Scientist: The target is a peptidylprolyl isomerase: MKLLYLLPFLLSSAVAADLQIETVHAVQCDTTAQAGDLVSVHYSGFLEDGTKFDSSYDRNSPLSFKLGSGQVIKGWDQGIVGMCPGEKRKLTIPPELGYGSRGIGPIPANAVLIFDTELVDIAGLPKDEL

The starting nanobody, numbered sequentially along its chain, is: QLQLVESGGGLVQAGGSLRLSCTASGSSQYMGWFRQGPGKEREFVASIRTSSGSTYYADSVKGRFTISRDNAKNTLYLQMNSLKSEDTAVYYCAAFRLGPEESAIDHWGKGTRVTVSS

Predicted starting complex, target first:
Amino acid sequence: MKLLYLLPFLLSSAVAADLQIETVHAVQCDTTAQAGDLVSVHYSGFLEDGTKFDSSYDRNSPLSFKLGSGQVIKGWDQGIVGMCPGEKRKLTIPPELGYGSRGIGPIPANAVLIFDTELVDIAGLPKDEL
Amino acid sequence: QLQLVESGGGLVQAGGSLRLSCTASGSSQYMGWFRQGPGKEREFVASIRTSSGSTYYADSVKGRFTISRDNAKNTLYLQMNSLKSEDTAVYYCAAFRLGPEESAIDHWGKGTRVTVSS
Repeated sequence: MKLLYLLPFLLSSAVAADLQIETVHAVQCDTTAQAGDLVSVHYSGFLEDGTKFDSSYDRNSPLSFKLGSGQVIKGWDQGIVGMCPGEKRKLTIPPELGYGSRGIGPIPANAVLIFDTELVDIAGLPKDEL
Repeated sequence: QLQLVESGGGLVQAGGSLRLSCTASGSSQYMGWFRQGPGKEREFVASIRTSSGSTYYADSVKGRFTISRDNAKNTLYLQMNSLKSEDTAVYYCAAFRLGPEESAIDHWGKGTRVTVSS
């Protein structure tokens, strides 16, 4: 008589916030953006009503930051991983991954943020020699 | 090395008016006012986007407070009308940016105290 020992293994599934990632322009590459990389990203940021609250194009300079380090909102640290240089993504970021319950400037409390993003560069990749 | 210096705080009766000023040595994407009441966290009051002049207000001050900026003097103003006891706070001038970075306050002023008596 074999005793079957069943251990109930309860995995608590983390309920991820509803980050929506839409690939607008796909690019194939050998090296994608990963946590720890220094990346440069062009973007425009919008509220759900279409109000533009920020854009790197208005400054003629992409934003550079260390991916996955908390230098940017959580929706960016999650939504940019795996991008190729030249790839474009639209990120729809729930408040939990954005500014949360804070209202500041044009941004209401509990705002959903929409970012059009383009990965411009990953530092340390070979550049064109022309 | 943006410097922000507030002035114009004081004691005022409920229903009264007060005008705060902030002299700045430069600017940022947004210039604005925050406040911290007794036992409360610092909260947003009003801001101007410097490129467009567009103004933004917390719901608690809409219709009572008016933010303005004199670009020639690099001075930010907060006209506070119909003051309430809830408006009692230290008011801070701030320069800040909004974007994918955390909404980082680039610079704070030292604050000016406003006390609204009943």

Colleague: Every structure and effect we discuss is computed, not measured.

Scientist: Binder S47 only grazes target G105. With S47→D, is binding predicted to tighten or loosen?

Colleague: Loosen, by the look of it. The mutant has no reliable placement on the target. Aspartate may be costly beside the target's nonpolar I104 and G105, which offer nothing to offset its charge. The starting design remains the parent sequence, the best so far and the one we build on.

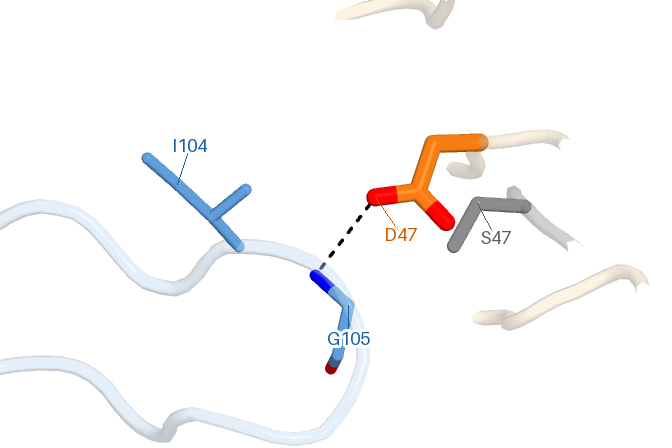
Binder S47→D near target I104 and G105, with the old side chain gray, the new one orange and target residues blue. Throughout, dashed lines are the polar contacts of just the one model drawn; some don't hold up in repeat predictions, and the text doesn't count them.

Scientist: Binder R49 hydrogen-bonds to the backbone of target F53, the backbone of binder G99 bonds to target Y99, and binder E101 rests against target L63. Binder S103 has no lasting contact. I need a binder at least as good as the parent sequence. Does R49→E + G99→V + E101→G + S103→Y clear that bar?

Colleague: No, it is predicted to fall short. No dependable complex emerges, and with the mutations arriving together, none can be singled out as the cause.

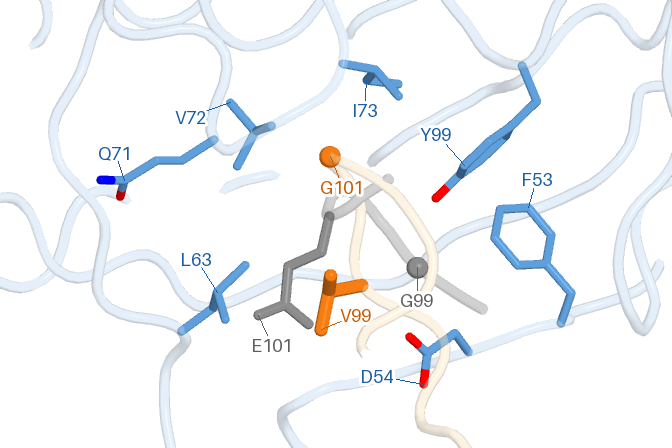
Binder G99→V + E101→G, with target F53, D54, L63, Q71, V72, I73 and Y99.

Scientist: Binder L98 nestles against target I104, P106 and I107. Does L98→D make the nanobody less effective at binding?

Colleague: Yes, less effective in the prediction, and its position on the target becomes uncertain. Leucine suits those hydrophobic neighbours, whereas aspartate would probably have to shed water for little in return.

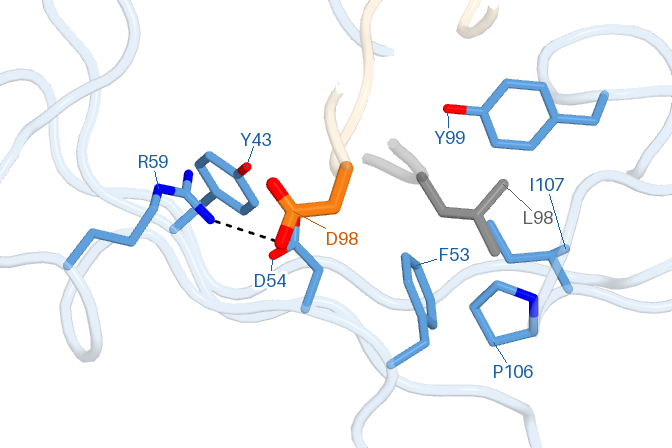
Binder L98→D, with target Y43, F53, D54, R59, Y99, P106 and I107.

Scientist: Binder G99 reaches target Y99 through a backbone hydrogen bond. Does G99→E tighten or loosen binding?

Colleague: It looks looser in the prediction, with no convincing bound arrangement. The neighbouring binder P100 sits in a pocket lined by target Y43, L63, W76 and F115, so glutamate may bring a charge too close to nonpolar surface.

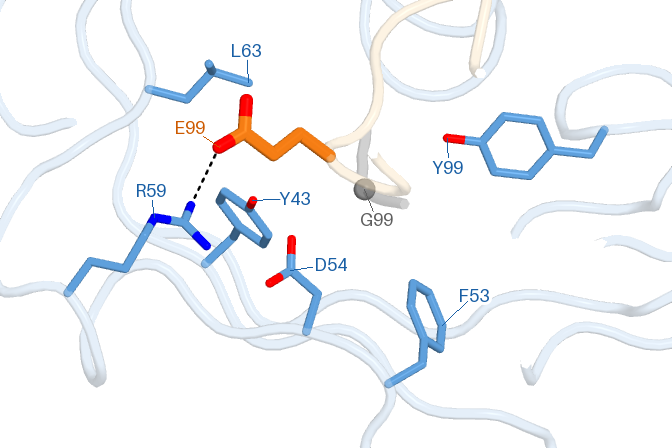
Binder G99→E, with target Y43, F53, D54, R59, L63 and Y99.

Scientist: Back to binder L98, against target I104, P106 and I107. Is the L98→H mutant at least as good as the parent sequence?

Colleague: Yes, and it is predicted to surpass it. Histidine keeps those contacts, adds target F53, and hydrogen-bonds to the backbone of target I104 and G105. Binder S47 also gains a bond to the target G105 backbone. The ring probably helps by packing while offering polar atoms to the target's main chain. This mutant becomes the parent sequence.

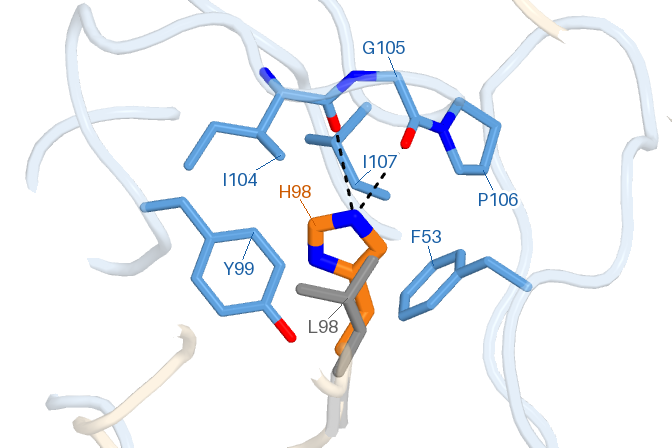
Binder L98→H, with target F53, Y99, I104, G105, P106 and I107.

Scientist: Binder Y30 hydrogen-bonds to the backbone of target F53 and leans on target P106. Does Y30→W make the binder less effective?

Colleague: Yes, predicted binding is far poorer, and the nanobody finds no well-defined seat. The larger indole may not fit where tyrosine lies, and it cannot put a hydrogen-bonding group in the same place. Y30 stays.

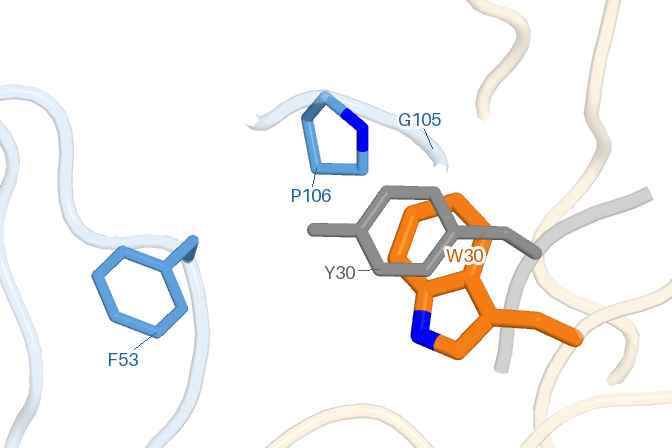
Binder Y30→W, with target F53, G105 and P106.

Scientist: Binder A104 has no consistent contact with the target. With A104→S, is binding tightened or loosened?

Colleague: Tightened, going by the prediction. Serine makes no consistent contact either, so the contacts don't explain the gain. S104 joins H98 in the parent sequence.

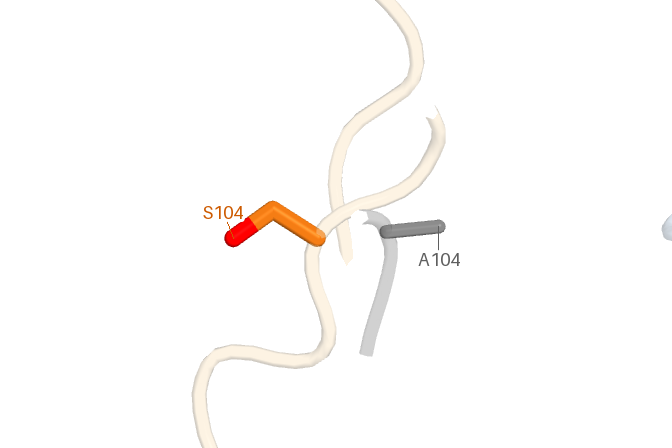
Binder A104→S, with no target residue close enough to be drawn.

Scientist: Now Y30→F + H98→L + G99→V + P100→Y. Binder Y30 touches target F53 and P106, and binder H98 touches target F53 and the I104 to I107 loop. Binder G99 bonds to target Y99, while binder P100 sits against target Y43, L63 and W76 and pairs backbones with target I73. Does this mutant meet the standard of the parent sequence?

Colleague: Yes, it is predicted to exceed it, and it becomes the parent sequence. The nanobody shifts on the target. Binder V99 now occupies the pocket, against target Y43, I73, W76 and F115, with its backbone bonded to target I73 and Y99. Binder Y100 lies along target L63, Q71 and V72, bonding to the backbone of target S64 and, through its own backbone, to target Y99. Binder L98 meets target F53, D54, Y99, P106 and I107, and its backbone bonds to target Y43. Binder F30 keeps only target P106.

Elsewhere, binder R49 gains a salt bridge with target D54, binder E101 pairs backbones with target Q71, and binder R97 approaches the similarly charged target R59. Binder Q29, S47 and R49 lose bonds to the backbones of target F53, G105 and K52, respectively. The new fit around the pocket may account for the gain, but this comparison credits no single mutation. G99→V also appears in an earlier losing combination, so its surroundings probably matter.

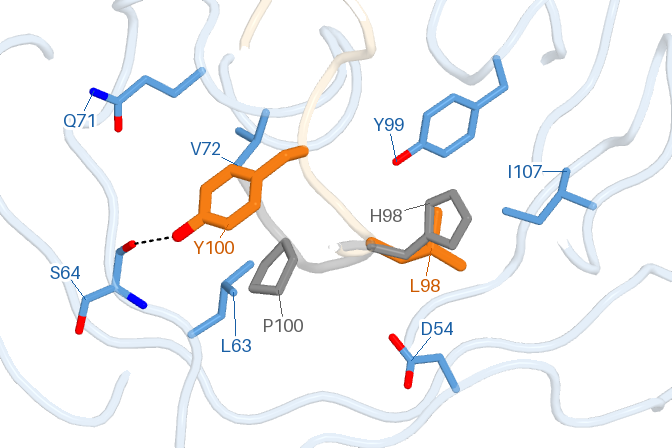
Binder H98→L + P100→Y, with the old binder laid onto the new pose, beside target D54, L63, S64, Q71, V72, Y99 and I107.

Scientist: Binder V99 is tucked among target Y43, I73, W76 and F115. Does V99→D leave the binder less effective?

Colleague: Yes, far less effective by prediction, with no trustworthy docking. Aspartate is close to valine in size, so the likely trouble is burying a charge among aromatic and aliphatic side chains.

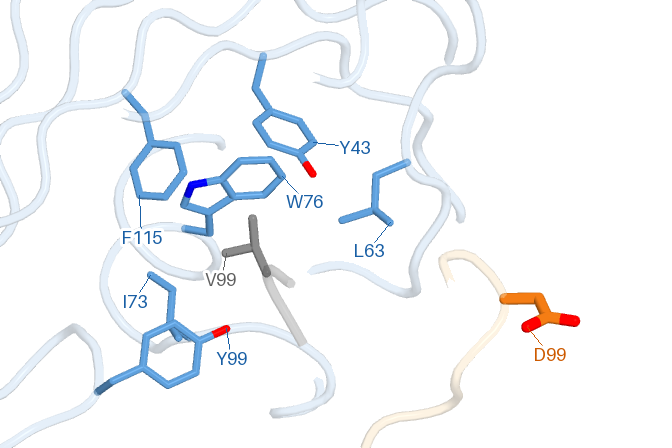
Binder V99→D, with the mutant laid onto the earlier design's pose, among target Y43, L63, I73, W76, Y99 and F115.

Scientist: Binder F96 presses against target I104. Is binding tighter or looser with F96→I?

Colleague: Looser, as modelled. Isoleucine still touches target I104, and binder R97 is no longer close to the like charge of target R59, so the contacts don't account for the loss. Perhaps the broad ring covers target I104 better. F96 stays.

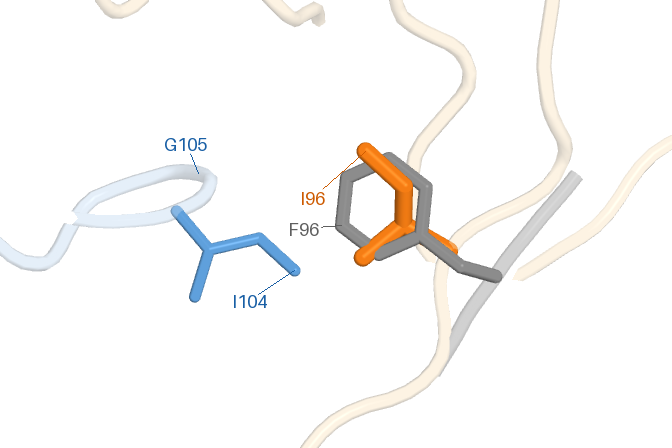
Binder F96→I, with target I104 and G105.

Scientist: Take binder V99 again, in its pocket of target Y43, I73, W76 and F115. I need to at least match the parent sequence. Does V99→T manage that?

Colleague: No, it is predicted to fall far short. Threonine keeps the backbone bonds to target I73 and Y99, but packs only against target L63 and W76. Binder L98 picks up target I104 while losing its bond to target Y43 and its contact with target Y99, and binder Y100 loses its bond to target S64. Threonine has nearly valine's shape, which suggests that the pocket tolerates a hydroxyl poorly in place of a methyl.

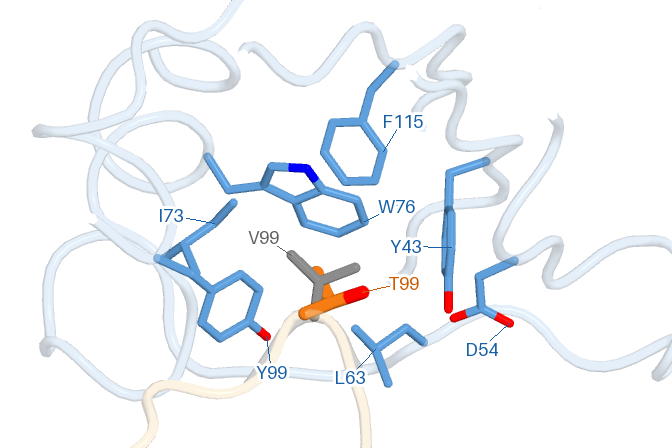
Binder V99→T, with target Y43, D54, L63, I73, W76, Y99 and F115.

Scientist: Binder Y100 covers target L63, Q71 and V72, and bonds to target S64 and Y99. Does Y100→V make the binder less effective?

Colleague: Yes, it is expected to bind less well. Valine retains only the backbone bond to target Y99. Packing is also lost between binder L98 and target D54, binder V99 and target Y43, and binder E101 and target I73. In this pose, valine seems too short to span the surface tyrosine covers, and it has no hydroxyl for target S64.

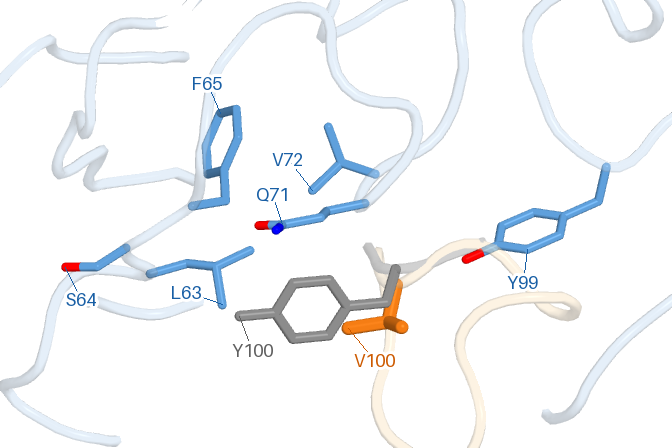
Binder Y100→V, with target L63, S64, F65, Q71, V72 and Y99.

Scientist: Binder V99 both fills the pocket and makes backbone bonds to target I73 and Y99. With V99→G, does binding tighten or loosen?

Colleague: It loosens greatly, judging by the prediction. The backbone bonds survive, but the residue's pocket packing disappears. Binder L98 also loses its bond to target Y43 and its contact with target Y99, and binder Y100 comes off target Q71. This isolates the valine side chain, which appears to anchor the present loop and steady its neighbours. Glycine probably serves in the earlier parent sequences because binder P100 occupies the pocket there.

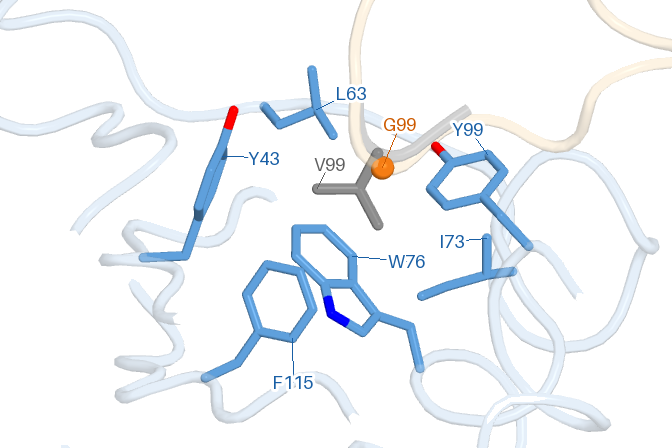
Binder V99→G, with target Y43, L63, I73, W76, Y99 and F115.

Scientist: Binder S47 is back to just brushing target G105. Does S47→K come up to the level of the parent sequence?

Colleague: No, its predicted binding falls far below, and no credible complex forms in the model. Since both aspartate and lysine fare worse here, the position probably needs something small and uncharged beside the target loop.

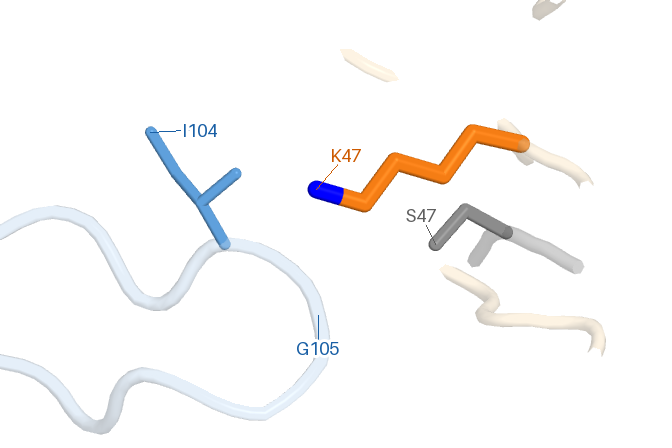
Binder S47→K, with target I104 and G105.

Scientist: Binder R49 bonds to the backbone of target F53 and forms a salt bridge with target D54. Does R49→E alone make the binder less effective?

Colleague: Yes, less effective as computed. Both interactions go, and glutamate puts a negative charge near target D54. Trading attraction for repulsion is the likely cost, so R49 stays.

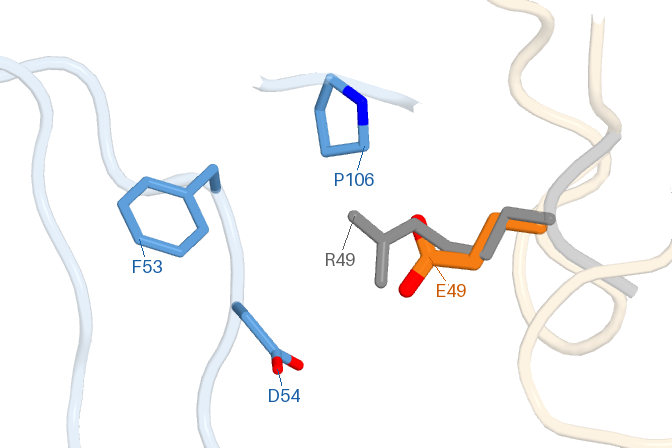
Binder R49→E, with target F53, D54 and P106.

Scientist: Binder Y56 lies against target G105 and P106, and binder R97 is near target R59. Binder S103 skims target G70, while binder S104 now touches target Q71 and bonds to the backbone of target G70 and Q71. With Y56→G + R97→N + S103→T + S104→Y, is binding tightened or loosened?

Colleague: Much loosened, by the look of the prediction. Binder G56 hardly reaches target G105, and binder N97 and T103 make no persistent contact. Binder Y104 rests on target G70 and Q71 without the hydrogen bonds. Binder V99 adds target L63 and V72, but binder F34 loses target I104, and binder L98 loses its bond to target Y43 and its packing with target Y99. The losses probably outweigh any relief of charge repulsion, though their individual shares are unknown.

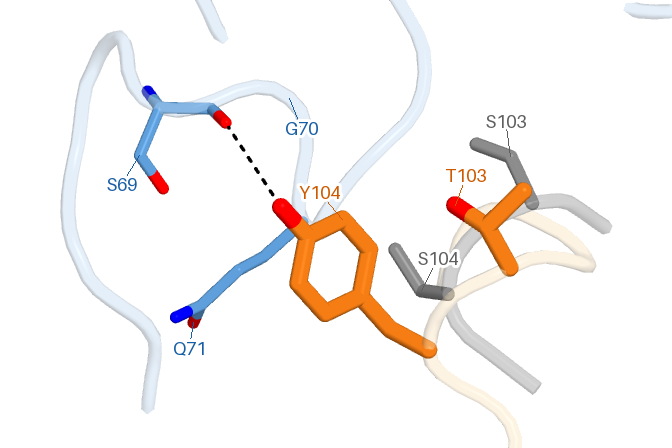
Binder S104→Y + S103→T, with target S69, G70 and Q71.

Scientist: Which design comes out best overall?

Colleague: The current parent sequence, which carries Y30→F + G99→V + P100→Y + A104→S, with position 98 back at leucine. It is predicted to bind far better than the start, through a confidently modelled interface: QLQLVESGGGLVQAGGSLRLSCTASGSSQFMGWFRQGPGKEREFVASIRTSSGSTYYADSVKGRFTISRDNAKNTLYLQMNSLKSEDTAVYYCAAFRLVYEESSIDHWGKGTRVTVSS

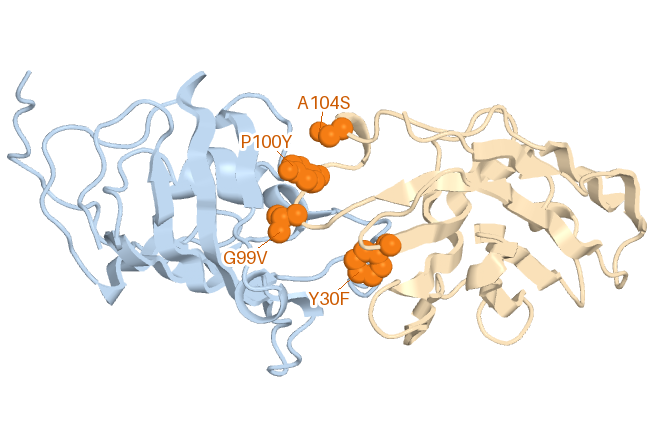
The whole final complex, with the target pale blue, the binder pale orange and side chains that differ from the start as orange spheres.

Scientist: So what does this target want from a binder?

Colleague: The predictions favor a binder loop that puts a nonpolar side chain into the pocket of target Y43, I73, W76 and F115 while its backbone bonds to target I73 and Y99. In the best design, binder V99 does this, flanked by a hydrophobic L98 and by Y100, whose ring and hydroxyl extend to target L63, S64, Q71 and V72. Histidine is favored at binder 98 in the earlier pose, but is untested in the later one.

Around that core, they favor aromatic binder residues at 30, 34, 44, 56 and 96 against the target's I104 to P106 loop, a positive binder R49 opposite target D54, and a small polar binder S104 beside target G70 and Q71. Support for 34, 44 and 56 rests mainly on contacts, since none is mutated alone.

On the binder, they disfavor charge at 47, acidic residues at 49, 98 or 99, tryptophan at 30, and smaller aliphatic replacements for the rings at 96 and 100. Once position 99 occupies the pocket, making it polar or removing its side chain is among the costliest predicted changes.